# Substitutions in a minibinder designed against an Acinetobacter BLUF domain-containing protein

The target was a BLUF domain-containing protein from Acinetobacter.

Target sequence: MIGCIRLVYVSQFYRNDDTFKLDLMDILTTSINYNTQEDITGVLCYGNGYFIQCLEGKKSTVNDLYFNKILKDKRHVSCQLIYFEESKVRLFDQWAMKFAPLNANIRTFFLEHYNNEFNPFLLNTLTIGPFLKILSKQNEWEYYI

Starting minibinder: MRERLERVLRENPNGWQLYALFVTLFVEDEELAAAMGRAEKRGDMEEHLDYFEQLPEDIQRDSVEQFEQWLERQRRAQ

Computed backbone of the complex, before any changes:
């Protein structure tokens, strides 16, 4: 497959106090529908008001999704692209979502490396790879809609 | 709340997976949330509802009421 990429960004979730769970659910369901249709794999991880997402797929599709949809979505603020690689092999078999507060491996990673709660803006060039491998592990109930 | 949730899920069968995900936004008990997800994955509504009843009463009410609001939002968007 020519032009497959892996892109990782971090962002903050803009909260409306009264509707944030409904807004979060809208983001999740819209992402699942689009990503399934466009053969995008990866993971969206949410917690403590932060997002981190890994997207894998055709270069034009993933770039369009990030630059034309995600960056323009007012529910994502402070978006930072933190990893980009052309890849021969996908790390993720499907697209899934994970909630960091409910995932012991994610909590332990941030506690061990940063002595902190989940905050993906702390990730750097030494920790992003190991973290992506943790995200690629599946939980029975946290996976795919 | 059990009866109310059961009615919502039977009337909106495509929504059961989504509720199982949605309720995790309210839950403090990781193991119970995982058990509810596993029950949904097995298609065992009775088991799912048994675990739901173990949630704190305010969590039961809040999650169901907000899920109903989300379902209405989806209906209007169509």
């Amino acid at each position: 497959m020519i032009g497959c990429i892996r892109l990782v960004y971090v962002s903050q979730f803009y909260r409306n106090d009264d509707t944030f769970k409904l807004d979060l659910m809208d983001i999740l369901t819209t992402s699942i529908n689009y990503n399934t249709q466009e053969d995008i794999t990866g993971v969206l991880c949410y917690g403590n008001g932060y997002f981190i997402q890994c997207l894998e797929g055709k270069k034009s599709t993933v770039n369009d999704l990030y630059f034309n949809k995600i960056l323009k979505d007012k529910r994502h603020v402070s978006c930072q692209l933190i990893y980009f690689e052309e890849s021969k092999v996908r790390l993720f078999d499907q697209w899934a979502m994970k909630f960091a507060p409910l995932n012991a491996n994610i909590r332990t990673f941030f506690l061990e490396h940063y002595n902190n709660e989940f905050n993906p803006f702390l990730l750097n060039t030494l920790t992003i790879g190991p973290f992506l491998k943790i995200l690629s592990k599946q939980n029975e109930w946290e996976y795919y809609i | 709340m059990r009866e109310r949730l059961e009615r919502v899920l039977r009337e909106n069968p495509n929504g059961w997976q989504l509720y199982a995900l949605f309720v995790t936004l309210f839950v403090e008990d990781e193991e119970l949330a995982a058990a509810m997800g596993r029950a949904e994955k097995r298609g065992d509504m009775e088991e799912h509802l048994d675990y739901f009843e173990q949630l704190p009463e305010d969590i039961q009410r809040d999650s169901v009421e907000q899920f109903e609001q989300w379902l209405e939002r989806q209906r209007r968007a169509q």

All structures and changes in binding were predicted computationally, and none was measured in the laboratory.

## Round 1: L18D

The binder with L18D was predicted to outbind the starting design and became the reference. Leu18, in binder helix 2, had rested against target Met25 and Thr29, whereas aspartate kept only Met25. The contacts did not explain why a charged side chain did better.

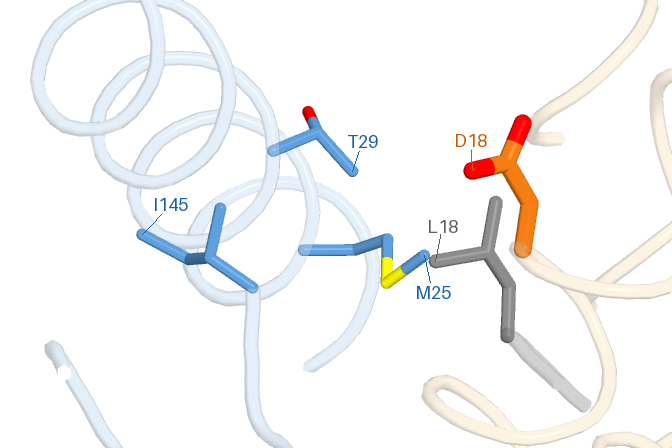
L18D is shown with the old side chain in gray, the new one in orange and target Met25, Thr29 and Ile145 in blue. Dashes in these pictures mark polar contacts in a single prediction; the text follows the consensus of the predictions, so the two can differ.

## Round 2: L25Y

L25Y gave what was expected to be a far worse binder than the reference. Leu25, in binder helix 2, had contacted target Lys21 and Leu24, but the variant could not be placed reliably. The larger, more rigid tyrosine may not have fitted there.

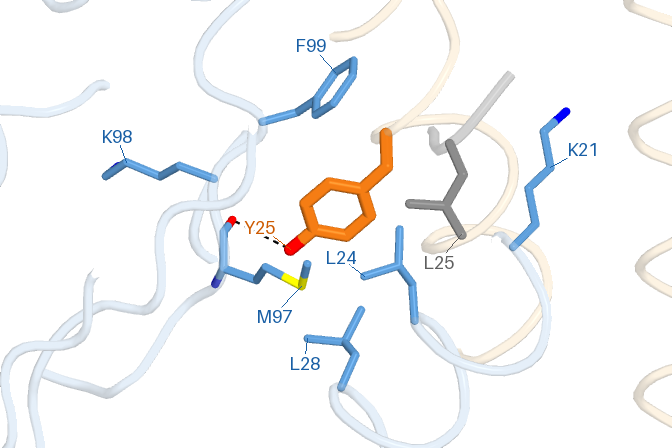
L25Y is shown with target Lys21, Leu24, Leu28, Met97 and Phe99.

## Round 3: K41T

The computed effect of K41T on binding was strongly negative. Lys41, in binder helix 3, had only grazed target Glu142 and Tyr144, yet the variant had no dependable binding mode. A long, positive side chain may have suited this acidic target loop.

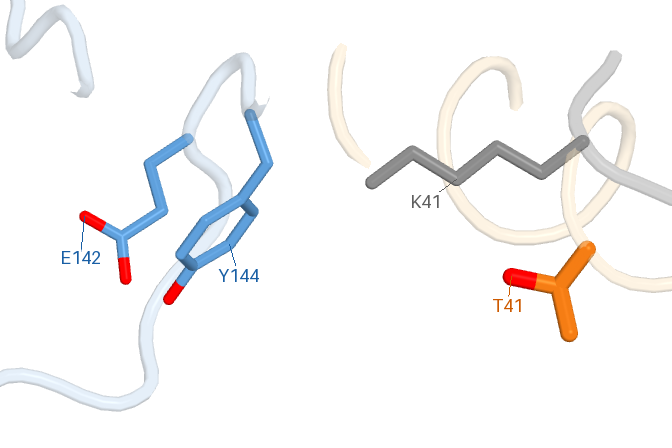
K41T is laid onto the earlier design's pose beside target Glu142 and Tyr144.

## Round 4: W16L, E28Q and Y51L

With W16L, E28Q and Y51L, the binder was predicted to hold the target more tightly, and all three substitutions entered the reference. Binder positions 16 (helix 2) and 51 (helix 4) had no persistent target contact before or after, and loop position 28 still brushed target Leu102. The contacts offered no explanation, and no single substitution could be credited.

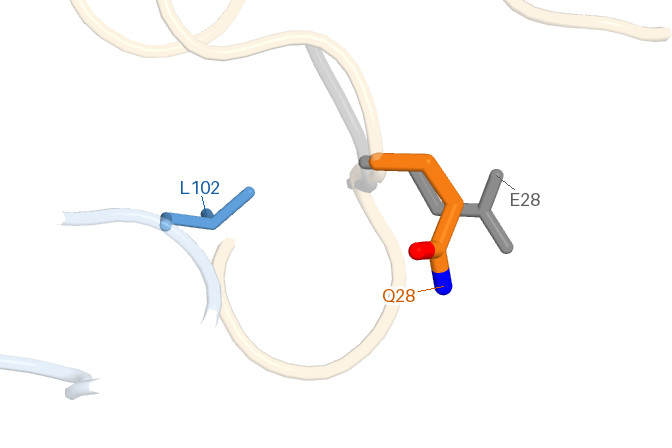
E28Q is shown beside target Leu102.

## Round 5: F22Q

Variant F22Q had sharply decreased predicted affinity relative to the reference. Phe22, in binder helix 2, had lain against target Lys21 and Met25, and no trustworthy complex emerged with glutamine. A polar amide probably could not replace the ring against methionine and the hydrocarbon stem of lysine.

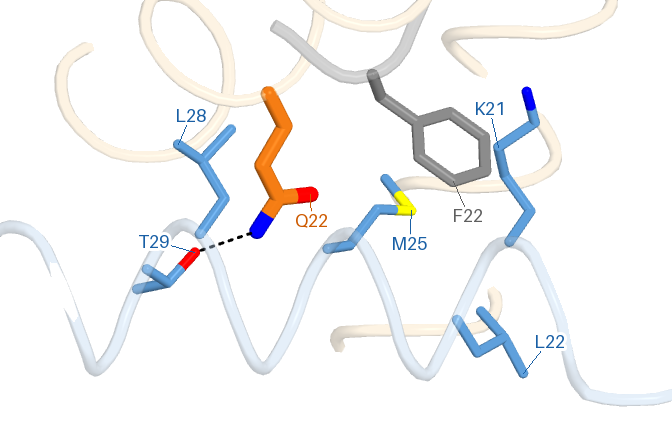
F22Q is shown with target Lys21, Leu22 and Met25.

## Round 6: Q69W

The binder with Q69W was predicted to underperform the reference. Gln69, in binder helix 5, had scarcely reached target Leu22. Tryptophan settled against target Thr19 and Leu22, and binder Thr24 gained target Tyr144. These added contacts left the decline unexplained.

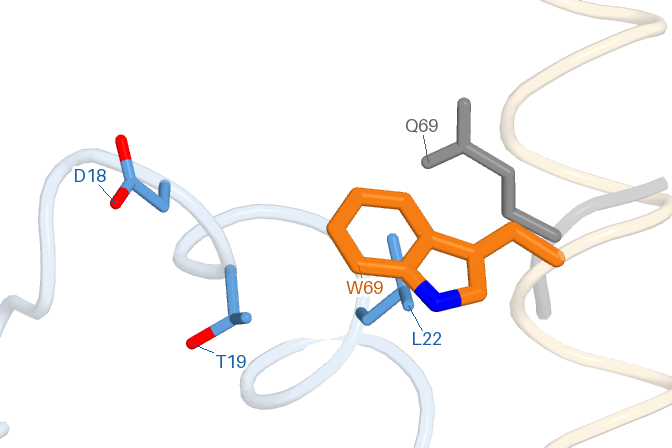
Q69W is shown with target Asp18, Thr19 and Leu22.

## Round 7: A34W

A34W was modelled as a neutral change and was not kept. Ala34, in binder helix 3, had contacted target Trp141. Tryptophan met target Glu142 and Ile145 instead, and binder Thr24 also reached Ile145. The gains and the loss may have balanced.

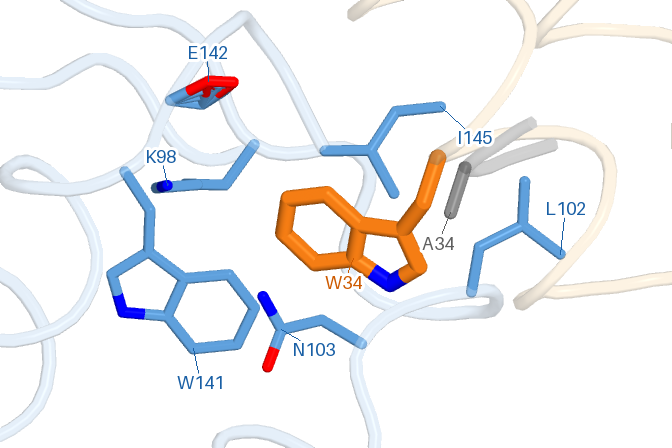
A34W is shown with target Trp141, Glu142 and Ile145.

## Round 8: F22D

The predicted effect of F22D on binding was strongly negative. Aspartate in binder helix 2 kept target Met25 but lost Lys21. Binder Gln66 gained contacts with target Lys21 and Leu22, including a hydrogen bond to the Lys21 backbone, but these did not compensate. Like F22Q, this suggested a need for a large nonpolar side chain.

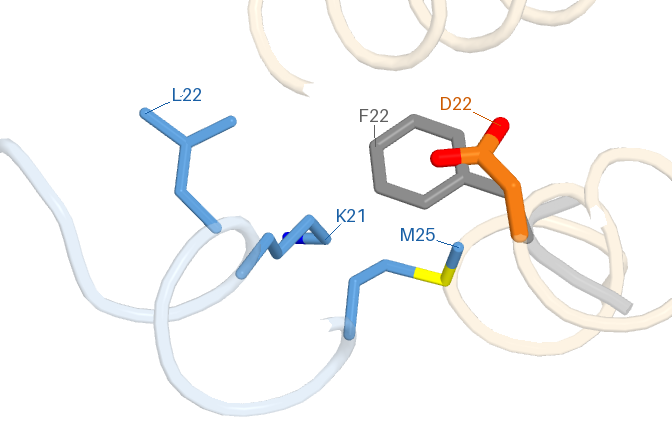
F22D is shown with target Lys21, Leu22 and Met25.

## Round 9: D29W

With D29W, the binder was expected to hold the target more loosely. Asp29, in a binder loop, had skimmed target Leu102, and tryptophan only skimmed Pro101 and Leu102. Binder Gln28 gained target Phe99, but binder Leu25 and Glu30 lost target Tyr46 and Leu102, respectively. The bulky ring may have shifted its neighbors while contributing little itself.

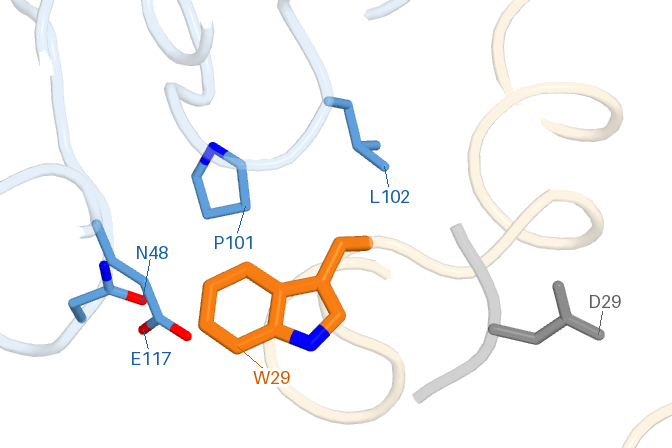
D29W is shown near target Pro101 and Leu102, with the old binder laid onto the new pose.

## Round 10: Q17N

Variant Q17N roughly matched the reference in predicted affinity and was not retained. Gln17, in binder helix 2, had packed against and hydrogen-bonded to target Tyr143, which the shorter asparagine hardly reached. A new salt bridge between binder Arg38 and target Glu140 may have offset that loss.

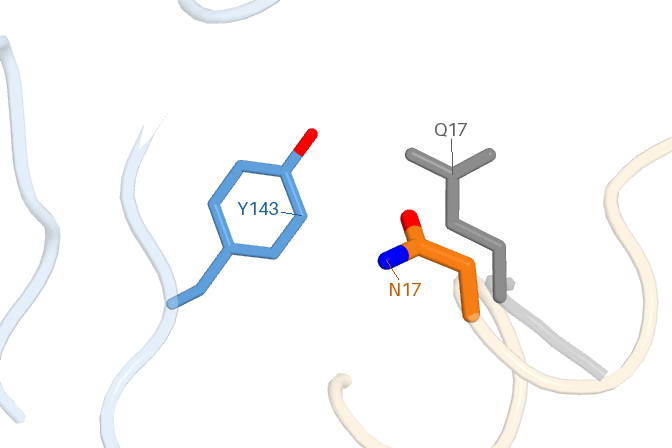
Q17N is shown beside target Tyr143.

## Round 11: F26I

The binder with F26I was predicted to fall far short of the reference. Both side chains contacted target Lys21 from binder helix 2, but neighboring Leu25 switched from target Lys21 to Met25. Binder Arg38 gained a salt bridge to target Glu140. The flat ring may have supported local packing that β-branched isoleucine could not.

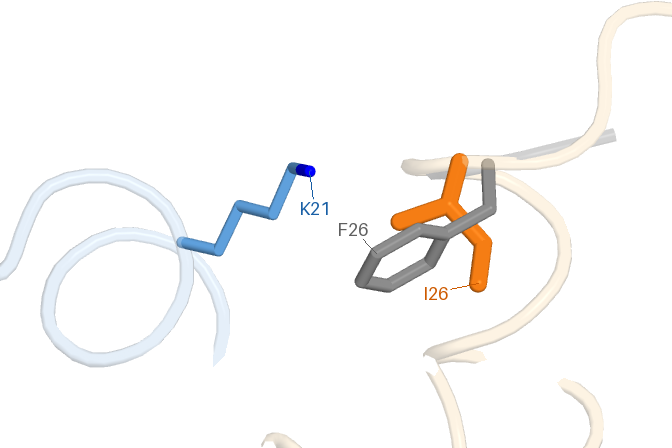
F26I is shown beside target Lys21.

## Round 12: Q17N, F26L and R38H

Together, Q17N, F26L and R38H gave a far worse predicted binder. Binder Gln17 and Phe26 had engaged target Tyr143 and Lys21, respectively, while Arg38 in binder helix 3 had grazed target Glu140 and Trp141. The variant's placement was too uncertain to assign contacts. Because Q17N alone had been neutral, the other substitutions or the combination were probably responsible.

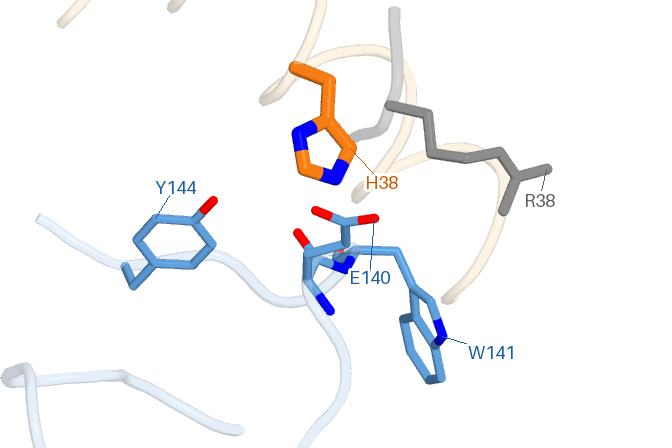
R38H is shown with target Glu140, Trp141 and Tyr144.

## Round 13: E30D

The modelled effect of E30D on binding was negative. In binder helix 3, aspartate preserved the contact with target Leu102 and added a salt bridge to target Arg107, while binder Leu25 lost target Tyr46. The shorter side chain may have formed its ion pair at the expense of fit elsewhere.

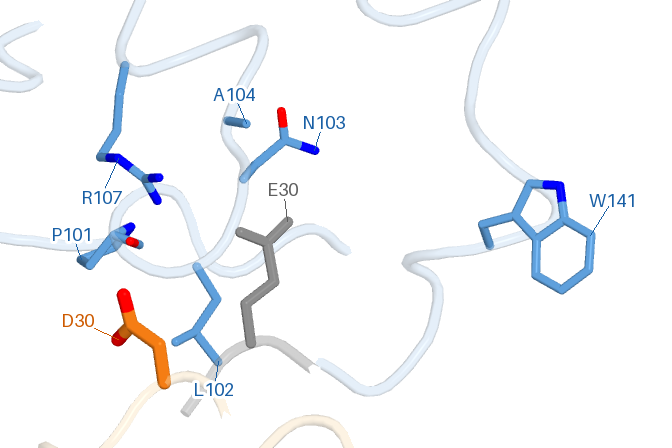
E30D is shown with target Leu102, Ala104 and Arg107.

## Round 14: Q66D

With Q66D, the binder was predicted to bind more loosely. Both side chains, in binder helix 5, made only glancing contact with target Lys21 and Leu22, and binder Arg38 gained a salt bridge to target Glu140. The contacts did not account for the result.

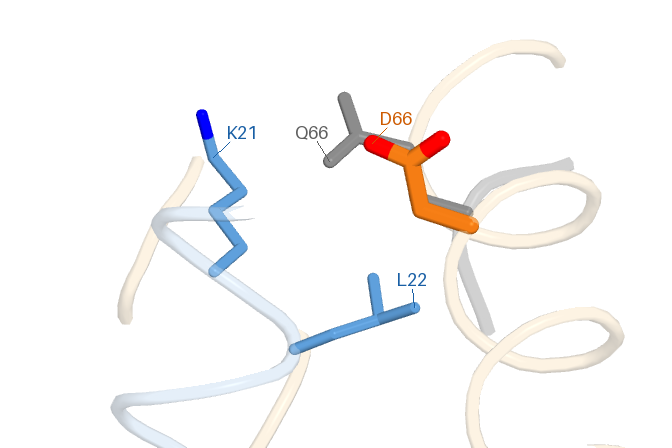
Q66D is shown with target Lys21 and Leu22.

## Round 15: L25V, A33I and Q74R

The variant with L25V, A33I and Q74R had lower computed affinity than the reference. Binder Val25 kept target Lys21 but lost Leu24 and Tyr46. In binder helix 3, Ile33 added target Leu102 to alanine's contact with Trp141. In binder helix 5, Arg74 gave up glutamine's hydrogen bond to target Asp26 and merely brushed Asn33 of the target. Either loss could have mattered.

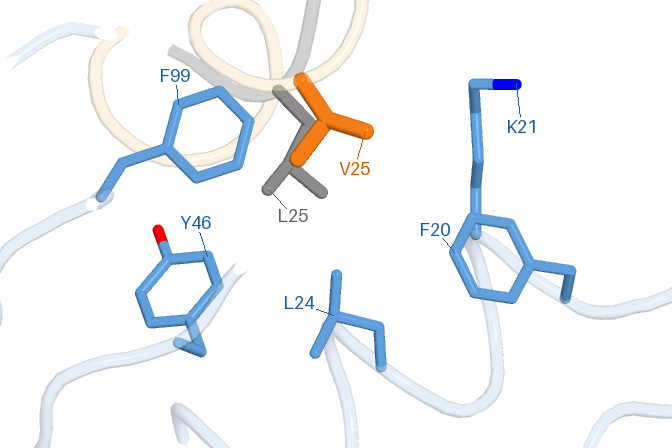
L25V is shown with target Lys21, Leu24, Tyr46 and Phe99.

## Round 16: A33H

The binder with A33H was predicted to outbind the reference by a wide margin and replaced it. In binder helix 3, Ala33 had contacted target Trp141, whereas histidine lay against target Leu102. Binder Leu21, Thr24 and Leu25 all gained target Phe99, although Leu25 lost target Tyr46. The benefit may therefore have been partly indirect, through better seating of helix 2 on the aromatic ring of Phe99.

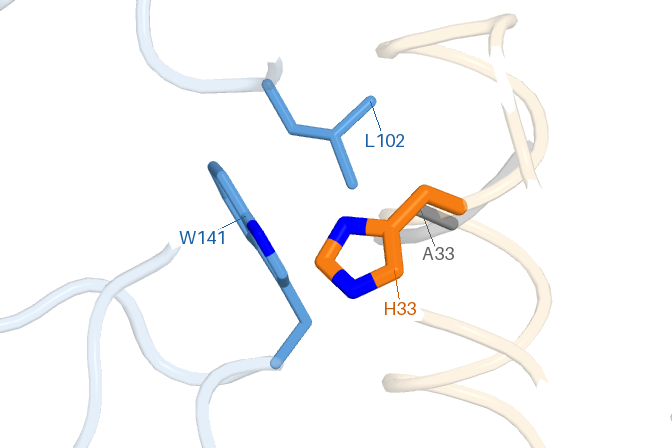
A33H is shown with target Leu102 and Trp141.

## Round 17: G37L, Q66Y and Q69M

G37L, Q66Y and Q69M were jointly expected to make a much poorer binder. Binder position 37 (helix 3) traded a marginal contact with target Trp141 for packing against Tyr143. In binder helix 5, Tyr66 still only grazed target Lys21 and Leu22, while Met69 engaged Leu22 more fully.

Binder Leu21 left target Phe99 for Thr29 and Ile32, and binder Gln28 gained target Leu102. Binder Gln17 and Phe22 lost their packing with target Tyr143 and Lys21, respectively. Added bulk may have displaced helix 2, but no single substitution could be blamed.

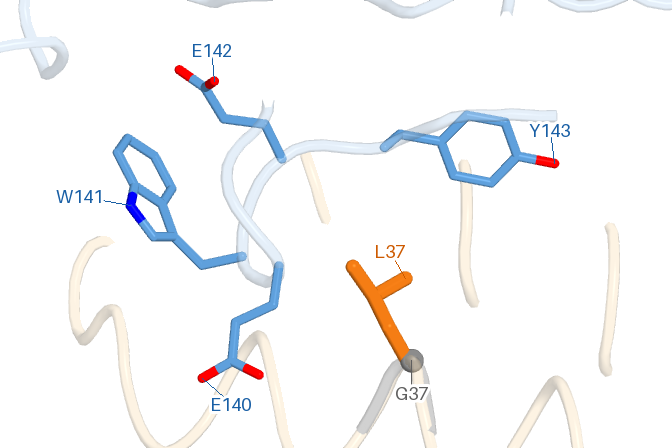
G37L is shown near target Trp141 and Tyr143, with the old binder laid onto the new pose.

## Round 18: L21V, Q28K and A34L

The predicted effect of L21V, Q28K and A34L on binding was strongly negative. Leu21, in binder helix 2, had spanned target Met25, Leu28, Met97, Phe99 and Tyr143, but valine reached only Met25. Binder Lys28 still skimmed target Leu102, and binder Leu34 retained target Trp141.

Elsewhere, binder Gln17 lost its packing with target Tyr143, Arg38 its salt bridge to target Glu140, and Lys41 its hydrogen bond to the target Glu142 backbone. Shortening Leu21 was a plausible cause, although it was not tested alone.

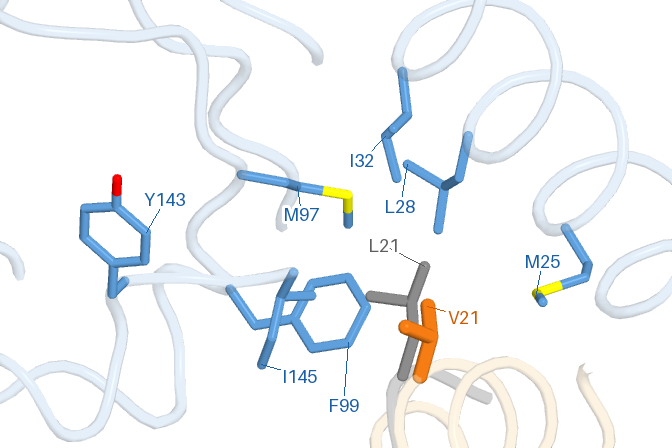
L21V is shown with target Met25, Leu28, Met97, Phe99 and Tyr143.

## Round 19: L25V

With L25V alone, the binder was predicted to hold the target more loosely than the reference did. Like leucine, valine contacted target Lys21, Leu24 and Phe99 from binder helix 2, so no lost partner explained the decline. Valine's shorter reach or lower helix propensity may have mattered.

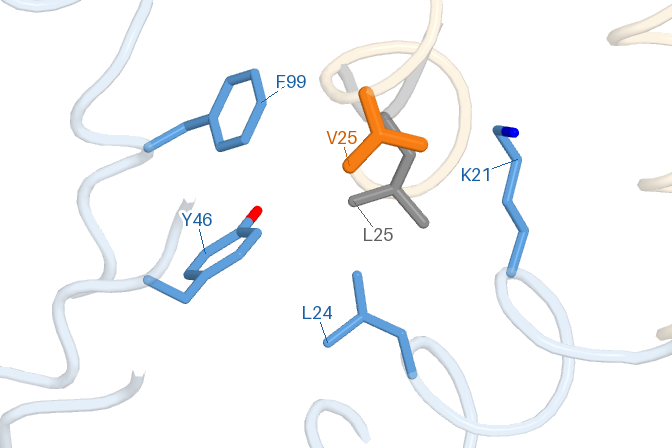
L25V is shown among target Lys21, Leu24, Tyr46 and Phe99.

## Final design and target preferences

The best design came from round 16 and carried W16L, L18D, E28Q, A33H and Y51L. It was predicted to bind far better than the starting design, with a confidently modelled interface.

Final sequence: MRERLERVLRENPNGLQDYALFVTLFVQDEELHAAMGRAEKRGDMEEHLDLFEQLPEDIQRDSVEQFEQWLERQRRAQ

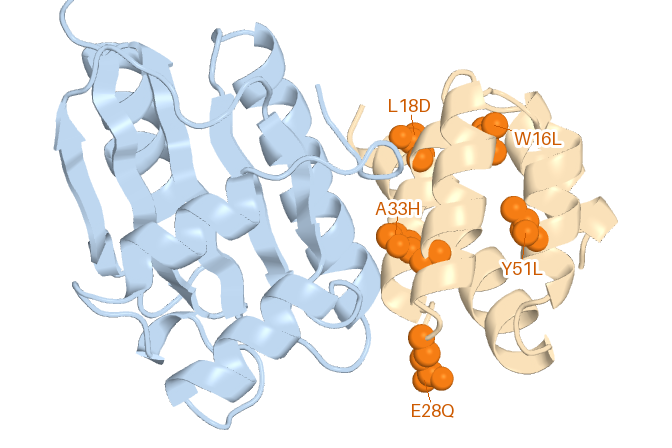
The final complex is shown with the target in pale blue, the binder in pale orange and side chains differing from the start as orange spheres.

The predictions favored a nonpolar face on binder helix 2, with leucines at 21 and 25 and phenylalanines at 22 and 26 covering target Lys21, Leu24, Met25, Leu28, Met97 and Phe99. On helix 3, they favored histidine at 33 against target Leu102, glutamate at 30 beside target Arg107, and lysine at 41 along target Trp141, Glu142 and Tyr144. Binder Arg38 paired with target Glu140. On binder helix 5, Trp70 covered target Leu22, Met25 and Thr29, and Arg73 formed salt bridges with target Asp23 and Asp26, although neither binder position was varied.

The predictions argued against polar residues at binder position 22, tyrosine or valine at 25, isoleucine at 26, threonine at 41, and aspartate at 30 or 66. Tryptophan at 29, 34 or 69 brought no predicted benefit, suggesting that a close fit of helix 2 mattered more than extra bulk around it.